Designing a minibinder against a barnase inhibitor

The surface that this binder covers on its target, a barnase inhibitor from Pseudomonadota, consists mainly of the C-terminal beta strand and the face of a neighbouring helix. An exposed strand edge offers backbone groups for hydrogen bonding, while the helix presents a mixture of nonpolar and polar side chains. The binder, a 65-residue miniprotein, pairs its third strand with the target's strand and lays its own helix alongside.

The target sequence is: MRTVHVDGTKIKDWASFFDEFSSAFGFPDFFGRNMDAWIDCMTNLDEEFSSVYVQPGELVCVALDGAAEFKERCPDQFQAFVESAAFVNWRRLEIGEPAILVLSFNV

The starting binder sequence is: MIKAEVKKLGDNEYRIKIYDEETGEKIYLLFILKINTDDEEEIEEKLKEQIEKFKKILEKILKNR

A model of the two together, with the target as the first chain:
């Protein structure tokens, strides 16, 4: 399992949400900076061209540091993060691919 | 139909699997929660709250497919 840290204390709006995830995961320059694009990038973390490359069947742990602070400051972004991560795993399972995302955060 | 499995990984860390038991062992959500307290009642409360929230998210996804 590969762990990628995202600093939730730096997220204060949608722009900083996409900045922090793009930086942590090395999203491509053409990243559309929306949740559909986020889902596409995260769905394909097991592609050879991904900056955060994992082997097929390997899990990626999204370690959200400062999650309680982030959730309180940005409830919409936190909710979208959790919903979209679940959607990534669901889409993969629907086409016979293994789930890829694990979420780690303090509560 | 939607089940949650909890496993203590170590100090203050809990793994939660949210899966659909009815159609096989499809794991839709996997979490590692960090709960910084030794109070067993508080731990159980936080786990229950997060499990309920995540189950609702998964039910919404499955309903809207």
């Amino acid at each position: 399992m590969r762990t990628v840290h995202v600093d939730g204390t730096k997220i204060k709006d949608w722009a900083s949400f996409f900045d922090e995830f793009s930086s942590a995961f090395g999203f491509p320059d053409f990243f559309g900076r929306n949740m559909d694009a986020w889902i596409d990038c995260m769905t394909n973390l097991d592609e050879e061209f991904s900056s955060v490359y994992v082997q097929p069947g390997e899990l990626v742990c999204v370690a959200l540091d400062g999650a309680a602070e982030f959730k309180e400051r940005c409830p919409d972004q936190f909710q979208a993060f959790v919903e979209s991560a679940a959607f990534v795993n669901w889409r993969r399972l629907e086409i016979g691919e293994p789930a890829i995302l694990v979420l780690s955060f303090n509560v | 139909m939607i089940k949650a499995e909890v496993k203590k990984l170590g100090d203050n860390e809990y793994r939660i699997k949210i899966y659909d038991e009815e159609t096989g062992e499809k794991i839709y959500l996997l979490f590692i929660l960090k709960i910084n307290t030794d109070d067993e009642e508080e731990i159980e409360e936080k786990l229950k709250e997060q499990i309920e929230k995540f189950k609702k998210i998964l039910e919404k996804i499955l309903k809207n497919r």

All structures and binding outcomes here are computed, and none is measured. Each variant adds one mutation to the best design so far and is compared with that design.

We begin with I32F. Binder I32 sits in the pairing strand, where its backbone hydrogen bonds with target L103 and F105 and its side chain rests against V102 and S104. All told, the I32F variant is predicted to bind the target more weakly. No reliable bound arrangement emerges, so there are no new contacts to inspect. A reasonable inference is that the site suits the compact, beta-branched shape of isoleucine, which also favors strand geometry. We keep the starting design.

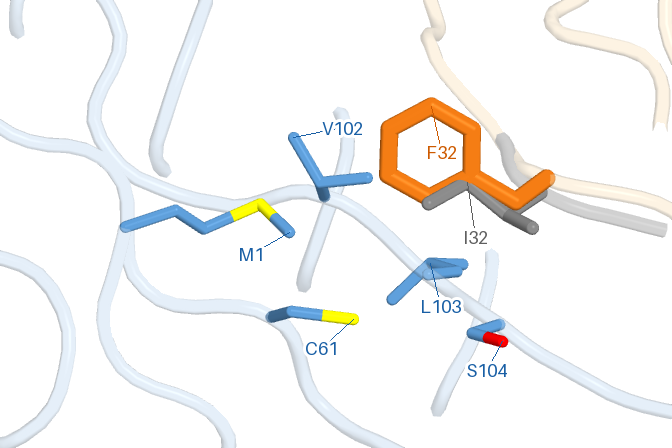
Binder mutation I32F, with the old side chain in gray, the new one in orange and target residues, including V102, L103 and S104, in blue. Here and below, any dashes link polar atoms that lie close in one sampled model; the text goes by what most predictions agree on, which may be fewer bonds.

R65E reverses the charge of the binder's final side chain, which lies against target W90 and forms a salt bridge with E94. In silico, this variant's affinity is on par with that of the starting design. The glutamate still touches W90, but the salt bridge is gone, and binder K46 stops packing against target V107. The bridge seems to be worth little, as is common for ion pairs at a mobile chain end. The mutation is not kept.

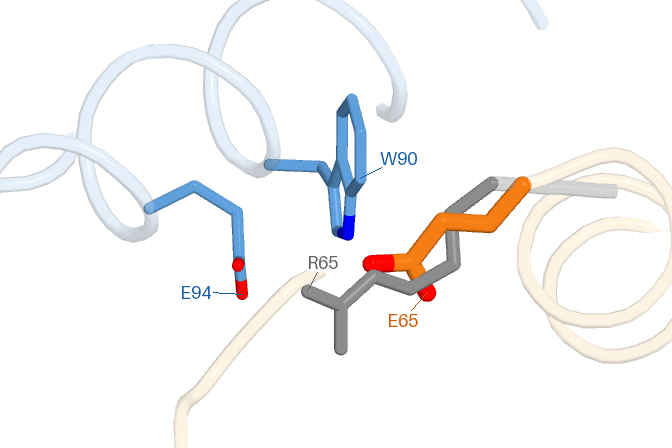
Binder mutation R65E beside target W90 and E94.

In the binder's helix, K46 touches target V107 and donates a hydrogen bond to its backbone. The binder is changed by K46M, and what follows is a predicted impairment of binding. The variant cannot be placed on the target with confidence. Methionine has much of lysine's length but lacks its charged amino group, which suggests that this group helps secure the end of the target chain. Lysine stays.

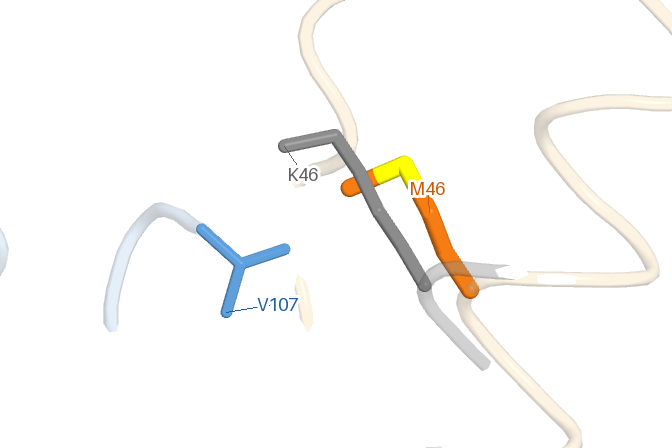
Binder mutation K46M near target V107.

Further along the helix, K60G removes a binder side chain that forms a salt bridge with target E83. With K60G in place, the target is expected to be engaged about as well as before. Glycine makes no lasting contact, and binder Y28 loses its packing against target L93. This ion pair also appears dispensable, perhaps because water competes well for both charges. With nothing gained, the starting design remains our reference.

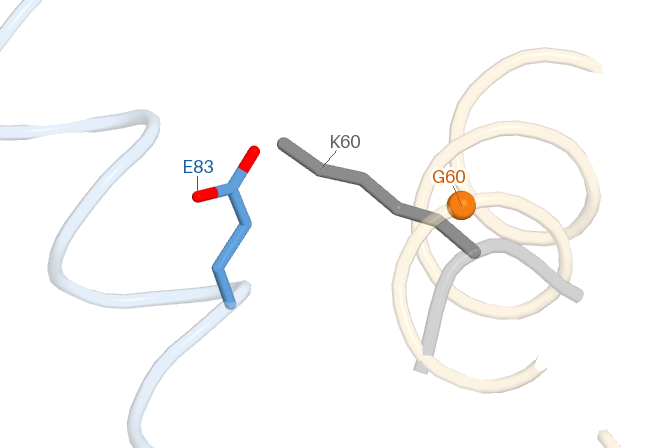
Binder mutation K60G opposite target E83.

The mutation I57H concerns a binder helix residue that leans on V82 and E83 of the target's helix. The predicted outcome is a loss of affinity, and the modelled complex is too uncertain to yield contacts. Histidine is flatter and more polar than isoleucine, so it is probably a poorer partner for valine and for the hydrocarbon portion of glutamate. I57 is retained.

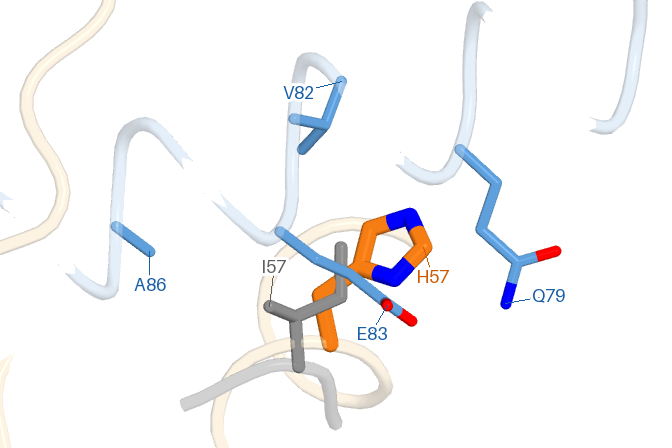
Binder mutation I57H with target Q79, V82, E83 and A86.

Back in the pairing strand, binder L30 contacts target V102 and shares a backbone hydrogen bond with L103. Once L30F is introduced, the binder is predicted to be neither tighter nor weaker. Its modelled position does change: F30 lies against target V82, A86 and L103, and its backbone hydrogen bonds to N89. Binder K46 also loses its packing against target V107. One set of contacts seems to be traded for another of similar value, and the mutation is set aside.

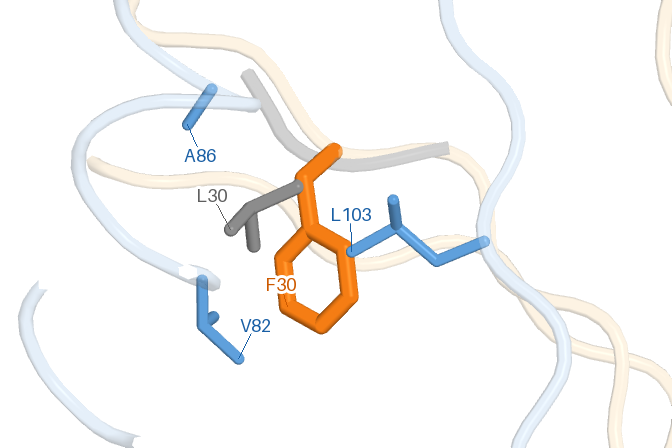
Binder mutation L30F with target V82, A86 and L103, the old binder superimposed on the new pose.

I61N alters a residue near the end of the binder's helix that nestles among target A86, F87 and W90. Overall, the I61N variant is computed to bind more weakly, and it has no dependable bound structure. The likely reason is that these target residues form a hydrophobic patch, where an amide would shed water without finding good hydrogen bonding partners. Isoleucine stays.

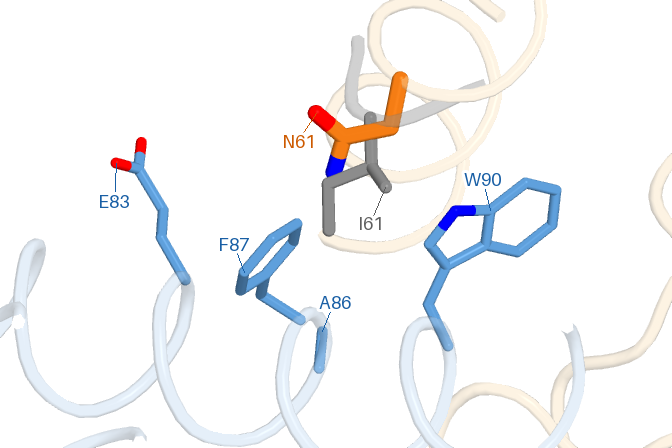
Binder mutation I61N among target E83, A86, F87 and W90.

F54G removes an aromatic ring that reaches from the binder's helix to target V82 and F105. In silico, the variant's affinity roughly matches that of the best design so far. G54 has no persistent contact with the target, while binder Q50 shifts from target V107 to F105. That shift may compensate in part, but the contacts do not fully explain why so large a side chain can be spared. The mutation is not carried forward.

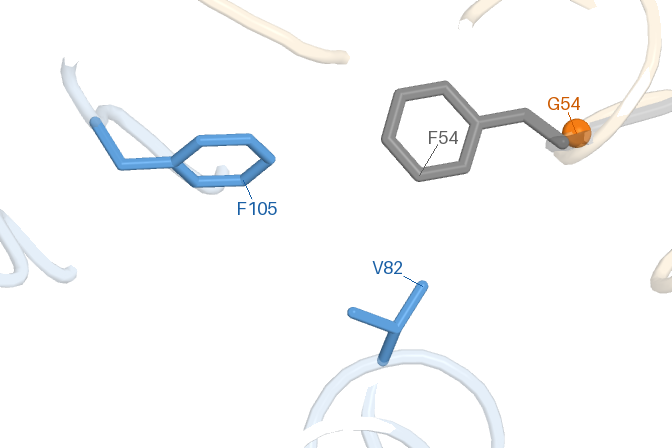
Binder mutation F54G beside target V82 and F105.

At the end of the pairing strand, binder K34 makes backbone hydrogen bonds with target F105 and V107 and rests against N106. The binder is changed by K34H, and what follows is a large predicted enhancement of binding. Histidine preserves those interactions, adds a hydrogen bond to target S104 and packs against F105. Its short, rigid ring can hydrogen bond and pack at once, which plausibly suits this partly polar stretch better than a long, flexible lysine. The K34H variant becomes the best design so far.

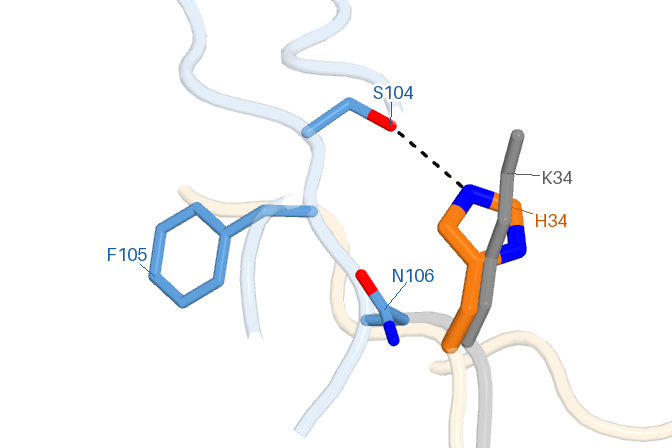
Binder mutation K34H with target S104, F105 and N106.

On that background, L29W enlarges a binder strand residue that touches target A86. With L29W in place, the target is predicted to be engaged less well than with K34H alone. Tryptophan touches the same alanine and gains no further partner. Its extra bulk may be awkward to accommodate beside the target's helix, though the contacts show no clear cause. Leucine is kept.

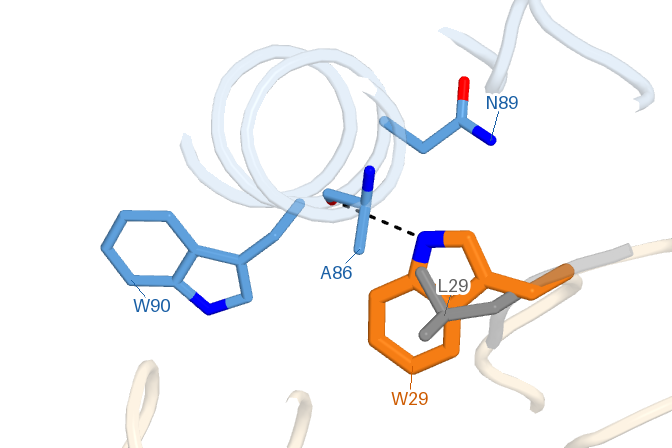
Binder mutation L29W near target A86, N89 and W90.

K46Y returns to the binder lysine that touches target V107 and hydrogen bonds to its backbone. The predicted outcome is a large loss of affinity, with no trustworthy placement on the target. Neither methionine nor tyrosine stands in for lysine here. Since V107 ends the target chain as modelled, a positive group on a flexible arm may be particularly well suited to meet its terminal carboxylate. The mutation is dropped.

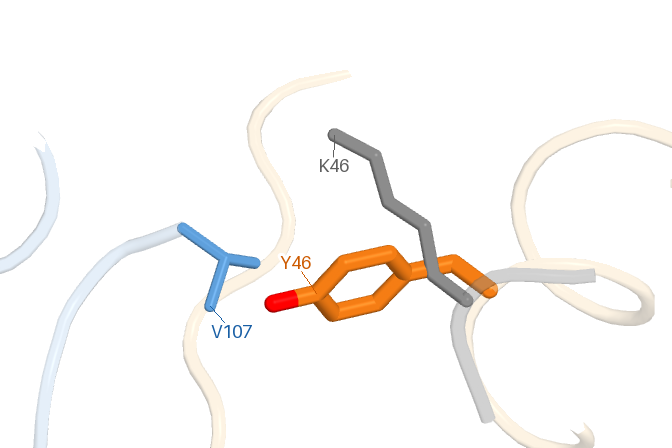
Binder mutation K46Y near target V107.

One helical turn away, binder Q50 also lies against target V107. Once Q50N is introduced, the binder is expected to hold the target neither more nor less tightly. Asparagine still reaches V107, so shortening the side chain by a methylene group apparently matters little. We continue with K34H alone.

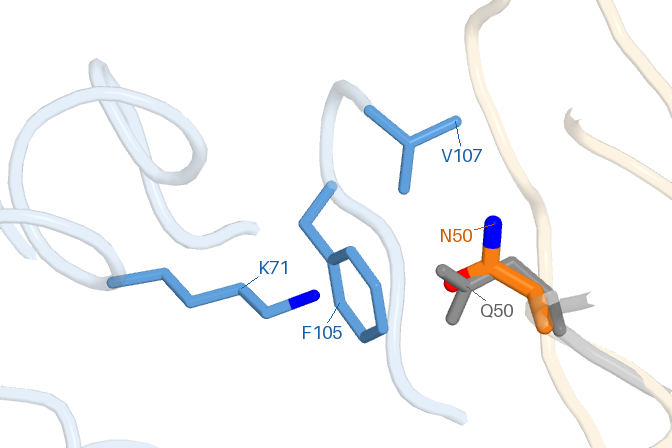
Binder mutation Q50N with target K71, F105 and V107.

I32L swaps a binder strand residue for its isomer, at the position that contacts target V102 and S104 and pairs with the backbone of L103 and F105. All told, the I32L variant is predicted to bind far more weakly. Leucine keeps the same partners and hydrogen bonds, so the contacts do not account for the result. Taken with I32F, it suggests that hydrophobicity is not enough and that branching at the beta carbon matters, through either fit or strand preference. I32 stays.

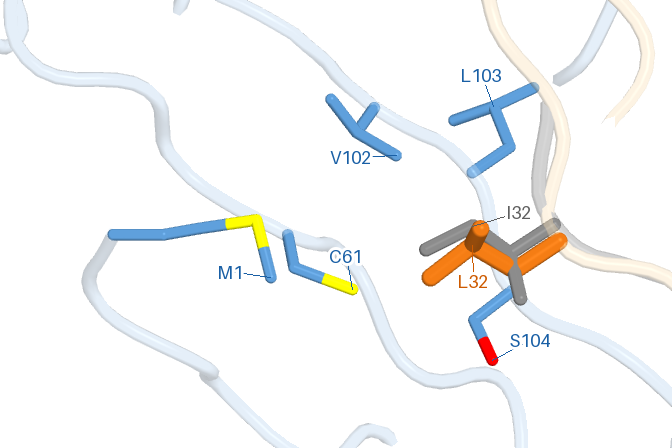
Binder mutation I32L with target M1, C61, V102, L103 and S104.

E13L lies in the binder's second strand, where the glutamate has no sustained contact with the target. In silico, the variant's affinity declines sharply relative to the best design so far, and the bound arrangement becomes uncertain. Interface contacts offer no explanation. Replacing a charge with a hydrophobic group might disturb the binder's own fold, but that is conjecture. The glutamate is retained.

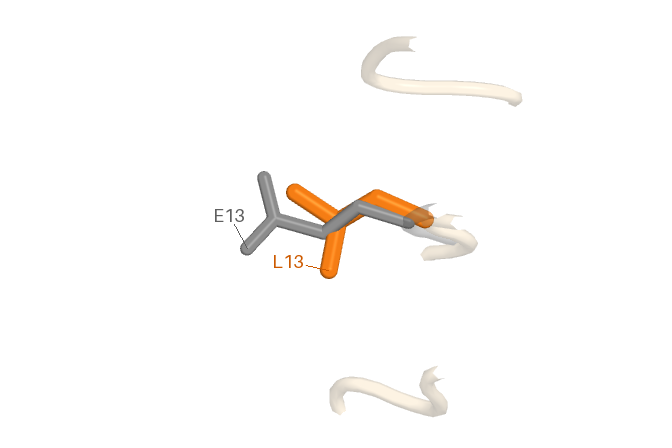
Binder mutation E13L, with no target residue near enough to be drawn.

In the best design so far, binder F31 extends from the pairing strand to target V82, L103 and F105. The binder is changed by F31L, and the predicted consequence is stronger binding. L31 itself touches only target L103, but other binder residues adjust. L29 and F54 now also pack against target L103, and the backbone of binder I32 gains a hydrogen bond to target S104. In exchange, binder L29 leaves target A86 and binder H34 stops packing against target F105. The smaller side chain may let its neighbours settle more closely around the target's strand. F31L is carried forward with K34H.

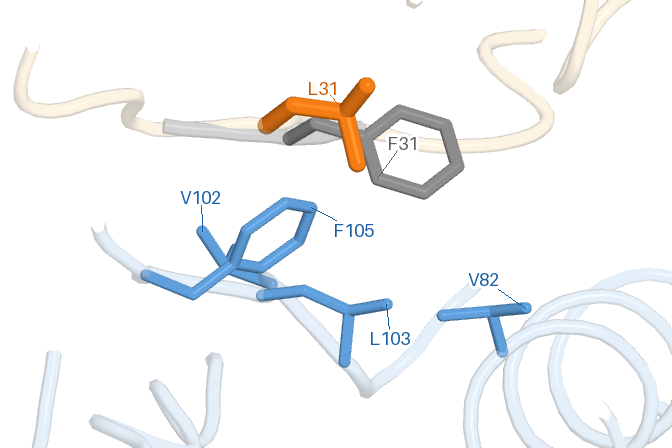
Binder mutation F31L among target V82, V102, L103 and F105.

L31Q replaces that new binder leucine, which rests on target L103, with an amide of similar size. With L31Q in place, the target is predicted to be engaged far less well, and no convincing complex is found. Comparing phenylalanine, leucine and glutamine suggests that this position needs a nonpolar side chain, preferably of moderate size. The mutation is discarded.

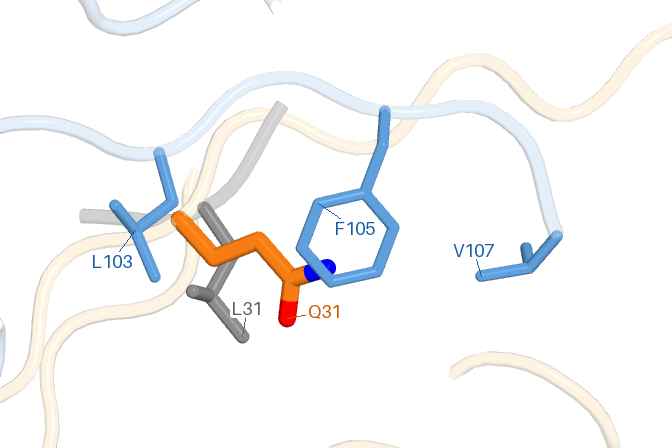
Binder mutation L31Q with target L103, F105 and V107.

The best design overall carries F31L and K34H. It is predicted to bind far better than the starting design, and its interface is modelled with confidence.

Its sequence is: MIKAEVKKLGDNEYRIKIYDEETGEKIYLLLILHINTDDEEEIEEKLKEQIEKFKKILEKILKNR

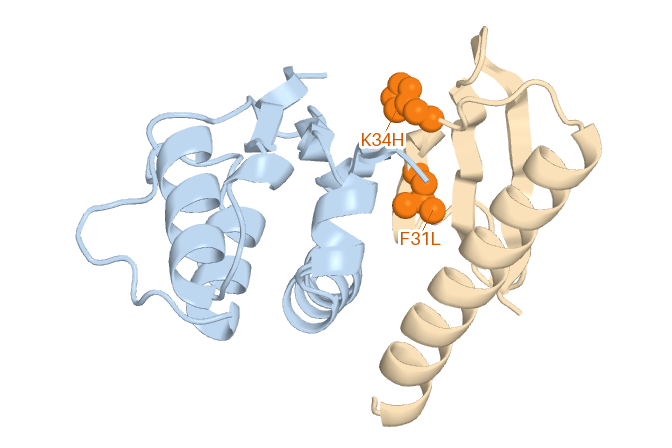
The final complex, with the target in pale blue, the binder in pale orange and the side chains changed by F31L and K34H as orange spheres.

For this target, the predictions favor a binder whose strand, at positions 30 to 34, pairs with the target backbone from L103 to V107. Along that strand they favor a medium-sized hydrophobic residue at 31 against target L103, isoleucine at 32 against target V102 and S104, and histidine at 34, where it can hydrogen bond to target S104. In the binder's helix they favor lysine at 46 to meet the target's C terminus, and nonpolar side chains such as isoleucine at 57 and 61 to cover the target's helix from V82 to W90.

The predictions are largely indifferent to the mutations tried at binder positions 30, 50 and 54, and to losing either salt bridge at 60 or 65. They disfavor polar replacements at 31, 57 and 61, tryptophan at 29, leucine or phenylalanine at 32, and methionine or tyrosine at 46. They also disfavor leucine at 13, so a position away from the interface should not be assumed free to change.